# Substitutions in a minibinder for V-type ATP synthase subunit F

Our target was V-type ATP synthase subunit F from a candidate division WOR-3 bacterium, possibly a single domain of it: MKKVICLGKYETVFPLKAIGMEYRVCNTGEEAKEALISLISENYGLIFIEEDYFQSVQEIVESLREQSSPAITFIPGAGGSTGQAREKLRSILLKAIGIDIF

We started from this 80-residue minibinder: SPRLDSLYSQFVQNPEKAKELAKQAFTYLIEVIKEAEKDGKYKQLVKNAKKALKVIEELENPLVKFMDLYFVIQHMENNL

A model of the two together, with the target as the first chain:
Amino acid sequence: MKKVICLGKYETVFPLKAIGMEYRVCNTGEEAKEALISLISENYGLIFIEEDYFQSVQEIVESLREQSSPAITFIPGAGGSTGQAREKLRSILLKAIGIDIF
Amino acid sequence: SPRLDSLYSQFVQNPEKAKELAKQAFTYLIEVIKEAEKDGKYKQLVKNAKKALKVIEELENPLVKFMDLYFVIQHMENNL
């Protein structure tokens, strides 16, 4: 059974931790690239990456596109013009975590 | 899209319904994939979504399942 993991800054991945998603905090594009390389040899079938790291991981993602696994999907993070939608997502997930915990 | 936004709102308000909402999100992702397949310029986007769908349908945790489907649909919609 193939696993799922999310790579991104803490504020991006923190709400996903609470619902049980596997994650790895990456604070730079280089950290995201190194994390992605290490994951290729492991049993991950779906990897979510914060879209701010697209340029840093693009070459590796291109090399994987003909393979049956993994799927690479970019998700919004805290930066850029889509920041409001990402902040709303993070805020809503934090509310859901609070409901589940308490 | 309005449909994706509605699914997300229901999930946040009613996380105990995650299993039902994941089924609805699963159905919606299939519809999005079929629509994208009609245009040949989205072949890689469709291929990636199909890989993701195969992984997600085997997941046990309905909270994770819903959120993974949500992200894949969102990625599809942002690139169509």

The site was a largely hydrophobic face of the target. The binder's third helix lay along target Leu46 and the stretch from Arg65 to Thr73. Its fourth covered target Leu16, Ile19, Phe48 and Ile75, and its first reached target Leu89 and Ile92.

Every structure and change in binding you will see was computed, and none was checked by measurement. In each round, a script altered the best design so far, which I'll call the incumbent.

## Pro15 to Glu and Phe71 to Asn

Binder Pro15 had no lasting target contact, while Phe71 sat against target Leu16, Phe48 and Ile75. Upon these substitutions, the complex was predicted to form far less readily. No reliable pose emerged. A short polar side chain may have served that hydrophobic patch poorly, but we could not separate the two changes.

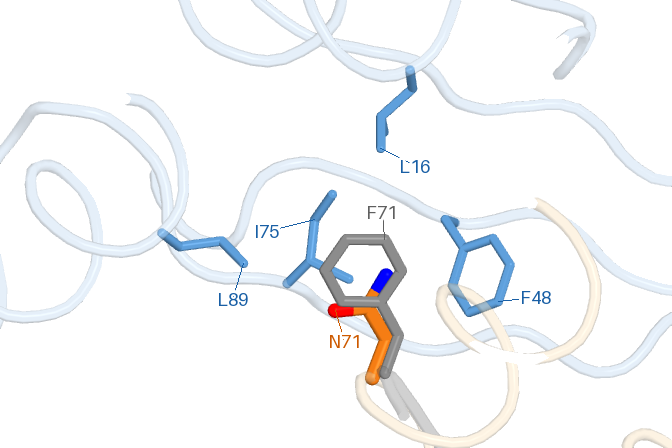
Phe71 to Asn near target Leu16, Phe48, Ile75 and Leu89, with the variant overlaid on the earlier pose, the old side chain gray, the new orange and target residues blue. In every panel, a dashed line is a polar contact in that particular model; the text counts only contacts that most of the models share.

## Asn48 to Tyr and Glu58 to Val

Binder Asn48 touched target Ala71 and hydrogen-bonded to Thr73 and the Ile72 backbone, while binder Glu58 only grazed target Met1. In the model, this pair strongly disfavored binding. The binder could not be placed with confidence. I suspect the loss of a compact amide suited to the target's strand, though Val58 may have contributed.

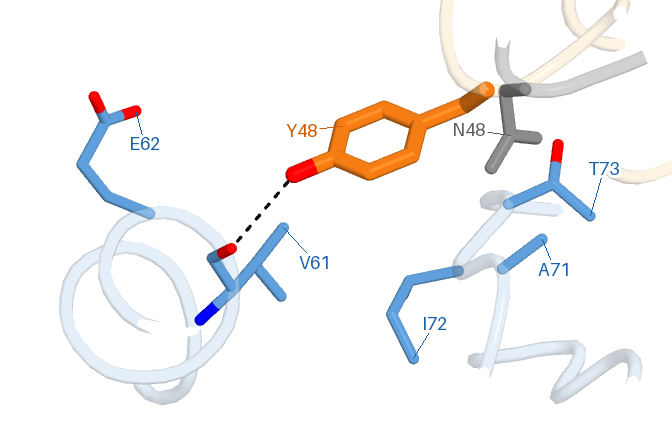
Asn48 to Tyr near target Val61, Glu62, Ala71, Ile72 and Thr73.

## Val55 to Tyr and Leu63 to Ser

Binder Val55 rested on target Gly45 and Leu46, and binder Leu63 brushed target Ile19. Against the incumbent, this set was predicted to underperform badly. Tyr55 met target Lys2 and Gly45 but not Leu46, while Ser63 still brushed Ile19. Binder Asn48 also lost target Ala71, among other shifts. The ring may have been too bulky, or serine may have weakened the fourth helix.

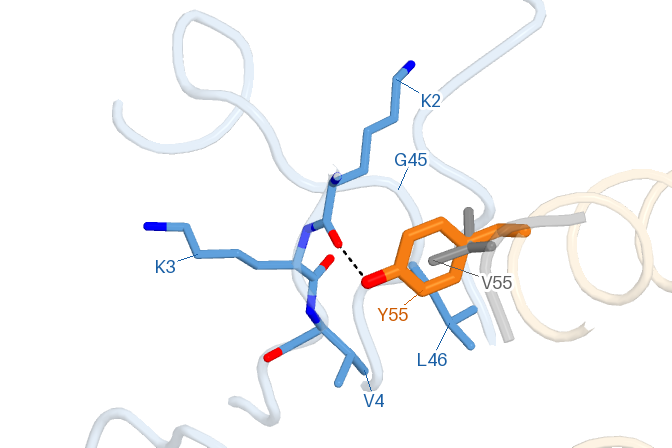
Val55 to Tyr near target Lys2, Lys3, Val4, Gly45 and Leu46.

## Tyr70 to Asn

Tyr70, in the binder's fourth helix, had no persistent contact with the target. Upon its substitution, the modelled complex formed far less readily. There was no trustworthy pose, and the contacts didn't explain why. Asparagine is a poor helix former, so it may have unsettled the middle of a binding helix.

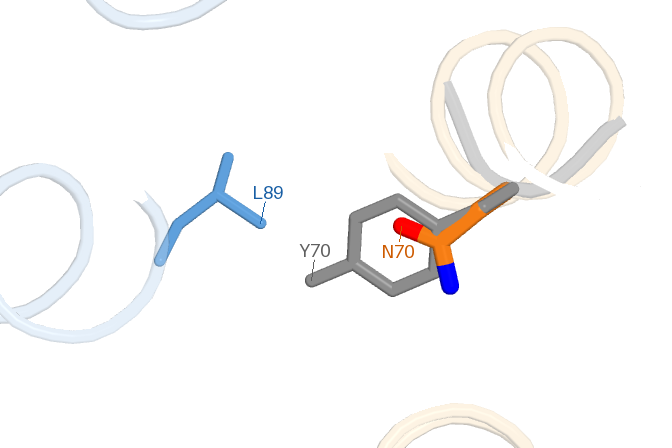
Tyr70 to Asn near target Leu89, with the variant overlaid on the earlier pose.

## Asp68 to Ser

Binder Asp68 lay against target Phe48. Serine at this spot was predicted to favor binding, and the variant became the incumbent. Ser68 kept the Phe48 contact, although binder Val64 let go of target Ile19. Burying a carboxylate against hydrophobic groups is costly, and a small neutral side chain probably eased that cost.

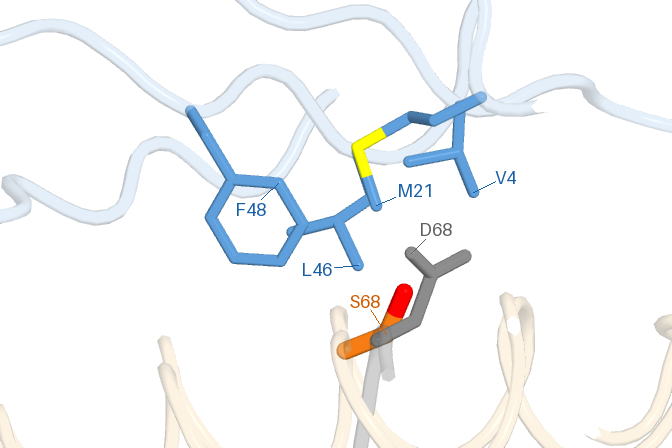
Asp68 to Ser near target Val4, Met21, Leu46 and Phe48.

## Gln44 to Thr and His75 to Trp

Binder Gln44 touched and hydrogen-bonded to target Arg65, while binder His75 leaned on target Thr73 and Phe74. This set roughly matched the incumbent in predicted binding, so we left it behind. Thr44 kept the contact without the hydrogen bond, and Trp75 met the same partners as histidine. The larger ring apparently found little new to grip.

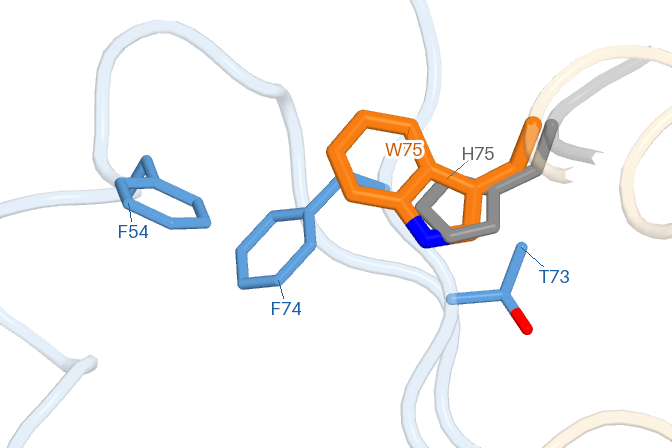
His75 to Trp near target Phe54, Thr73 and Phe74.

## Pro15 to Tyr and Tyr70 to Gln

In the incumbent, binder Pro15 touched target Lys95, and binder Tyr70 skimmed target Lys88. Upon both substitutions, the complex was expected to form about as readily, and neither was kept. Tyr15 found no stable partner, and Gln70 skimmed target Leu89 and Ile92. Binder Asn14 and Leu21 picked up target Ile97 and Ala96, respectively. So the ring at 70 looked dispensable here, perhaps because glutamine suits a helix better than asparagine does.

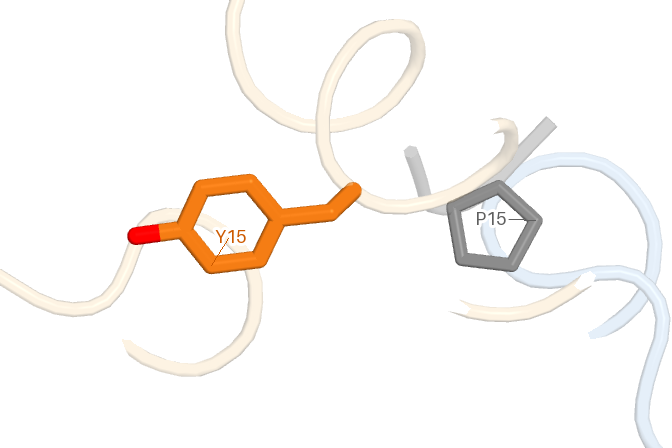
Pro15 to Tyr, with the old binder overlaid on the new pose and no target residue near enough to draw.

## Gln74 to Leu

Binder Gln74 sat against target Pro76. Leucine here had an essentially neutral influence on computed binding, and the incumbent stayed. Leu74 touched the same proline, which suggested that this contact asked little of the side chain's polarity.

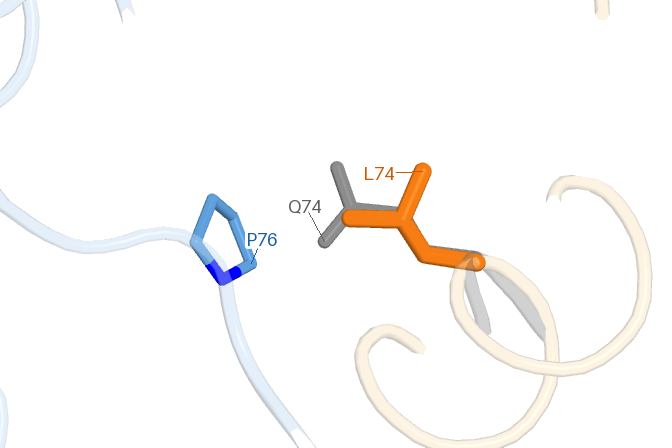
Gln74 to Leu beside target Pro76.

## Glu58 to Asp

Binder Glu58 made only glancing contact with target Met1. The aspartate variant was predicted to stand about level with the incumbent and was set aside. Asp58 still grazed Met1, and binder Val64 regained target Ile19. Shortening a peripheral side chain while keeping its charge probably changed little.

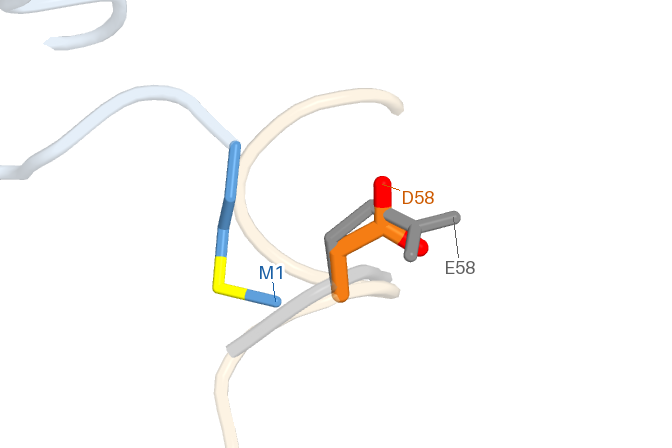
Glu58 to Asp beside target Met1.

## Asn61 to Glu

Asn61, in a binder loop, hydrogen-bonded to the backbone of target Ile19. With glutamate there, the modelled complex formed about as readily, and we kept the incumbent. Glu61 had no lasting contact. Elsewhere, binder Phe71 gained target Met21, while binder Asn48 and Val55 lost target Ala71 and Lys2, respectively. The loop's hydrogen bond seemed worth little, perhaps because water could replace it.

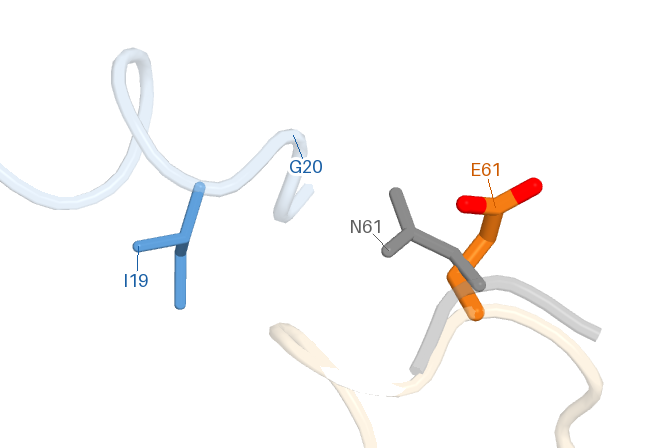
Asn61 to Glu near target Ile19 and Gly20.

## Phe11 to Leu

Phe11, on the binder's first helix, just reached target Ile92. Leucine was predicted to be roughly neutral for binding and was not adopted. Leu11 made no consistent contact, while binder Val64 again met target Ile19. There was presumably little packing at 11 to lose.

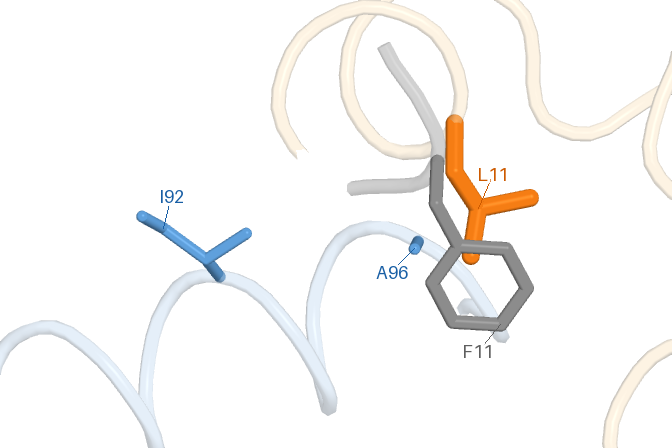
Phe11 to Leu near target Ile92 and Ala96.

## Asn61 to Lys

We returned to binder Asn61 and its hydrogen bond to the target's Ile19 backbone. In the prediction, the lysine variant about matched the incumbent, which remained in place. Lys61 lost the bond and merely brushed target Gly20. With either charge tolerated, this position probably faced mostly solvent.

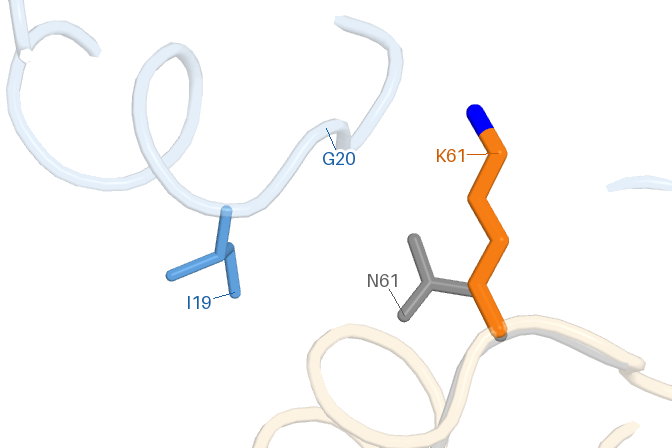
Asn61 to Lys near target Ile19 and Gly20.

## Ile56 to Tyr

Binder Ile56 nestled against target Leu46. Upon the change to tyrosine, the complex was predicted to form far less readily. Tyr56 held no steady contact, and a new hydrogen bond from binder Glu58 to the target's Lys2 backbone did not compensate. This was a lone substitution, so the cost belonged to position 56, where the ring probably could not fit the space isoleucine had filled.

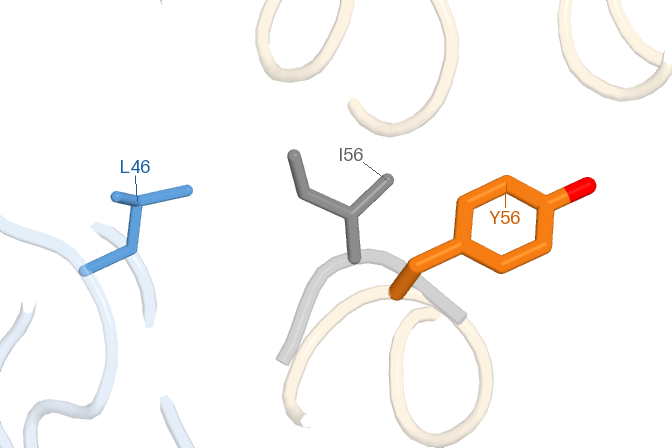
Ile56 to Tyr beside target Leu46.

## Asn48 to Val and Ser68 to Leu

Binder Asn48 hydrogen-bonded to target Ile72 and Thr73 beside Ala71, and binder Ser68 touched target Phe48. Together, these substitutions were computed to disfavor binding heavily. No dependable pose was found. Valine's side chain cannot make those hydrogen bonds, and leucine may have crowded target Phe48. Either could have been responsible.

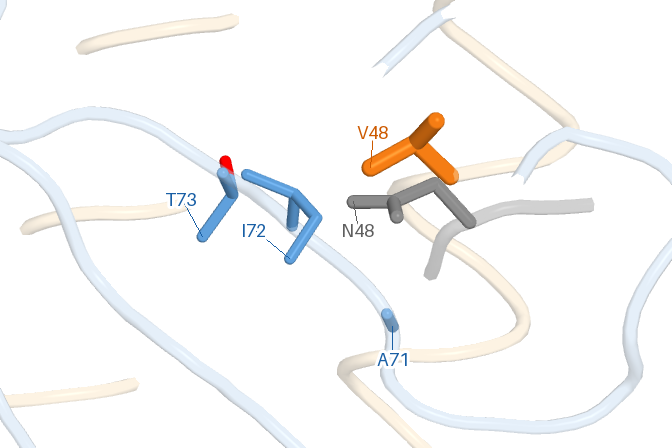
Asn48 to Val near target Ala71, Ile72 and Thr73.

## Lys47 to His and Phe71 to Gln

Binder Lys47 formed a salt bridge with target Glu66 and a hydrogen bond to the Arg65 backbone. Binder Phe71 touched target Leu16, Phe48, Ile75 and Leu89. This set was predicted to perform about as well as the incumbent and was not carried forward.

His47 kept only the backbone bond, and Gln71 kept all those partners but Leu89. Binder Met67 gained target Leu16, and binder Lys51 traded a backbone bond from target Arg65 to Pro70. So neither the salt bridge nor the ring appeared essential. Glutamine, being longer than asparagine, may have reached the patch better.

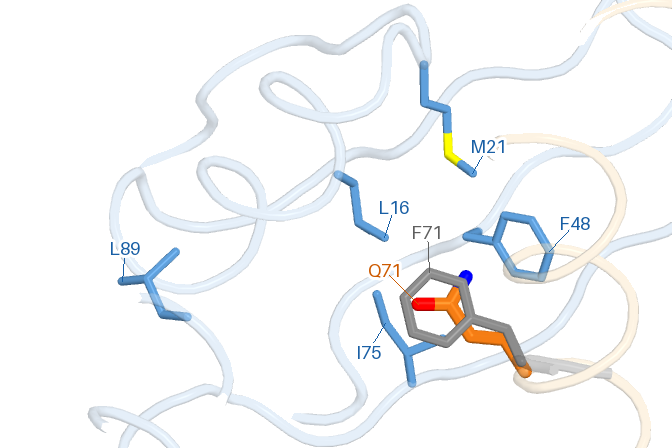
Phe71 to Gln near target Leu16, Met21, Phe48, Ile75 and Leu89.

## Phe71 to Leu and His75 to Asn

Binder Phe71 still covered target Leu16, Phe48, Ile75 and Leu89, and binder His75 lay on target Thr73 and Phe74. Upon these substitutions, the modelled complex formed more readily, giving us a new incumbent.

Leu71 retained target Leu16, Phe48 and Ile75. Asn75 stayed on target Thr73 and now hydrogen-bonded to the Phe74 backbone. Leucine may have fitted the patch more comfortably, and the amide may have satisfied an exposed strand edge, but neither was tested alone.

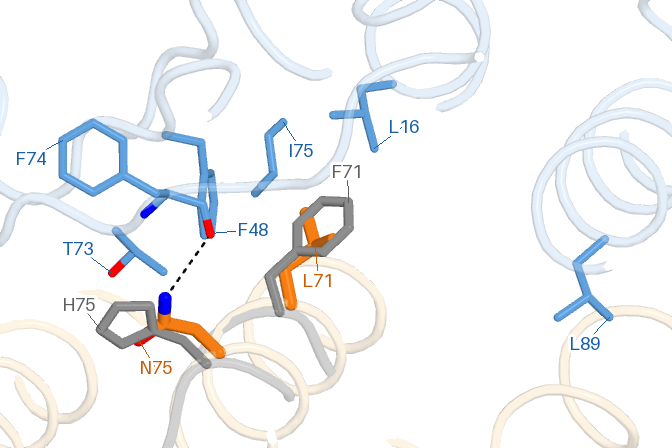
Phe71 to Leu and His75 to Asn near target Leu16, Phe48, Thr73, Phe74, Ile75 and Leu89.

## The resulting design

The overall best carried Asp68 to Ser, Phe71 to Leu and His75 to Asn. It had a confidently modelled interface and was predicted to bind better than the start.

Here is its sequence: SPRLDSLYSQFVQNPEKAKELAKQAFTYLIEVIKEAEKDGKYKQLVKNAKKALKVIEELENPLVKFMSLYLVIQNMENNL

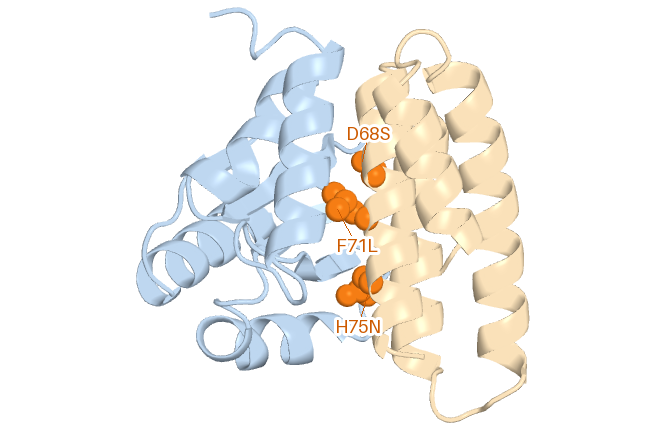
The whole final complex, with the target pale blue, the binder pale orange and the changed side chains as orange spheres.

## What this target wanted

The predictions favored a hydrophobic center of modestly sized side chains. Binder Ala52, Val55 and Ile56 covered target Leu46, and binder Met67, Leu71 and Val72 shared the patch around target Leu16, Ile19, Phe48 and Ile75. Position 71 needed no ring, and at 68, beside target Phe48, small neutral serine beat aspartate.

Along the edge, the favored design offered hydrogen bonds to the target's backbone, from binder Lys47, Asn48, Lys51 and Asn75. Both variants lacking Asn48 fared badly, though each carried a second change. Binder positions 11, 58, 61 and 74 tolerated the single substitutions we tried.

The clearest things to avoid, by these predictions, were tyrosine at binder position 56 and asparagine at 70. Tyrosine at 55, leucine at 68 and asparagine at 71 were suspect, but appeared only in pairs.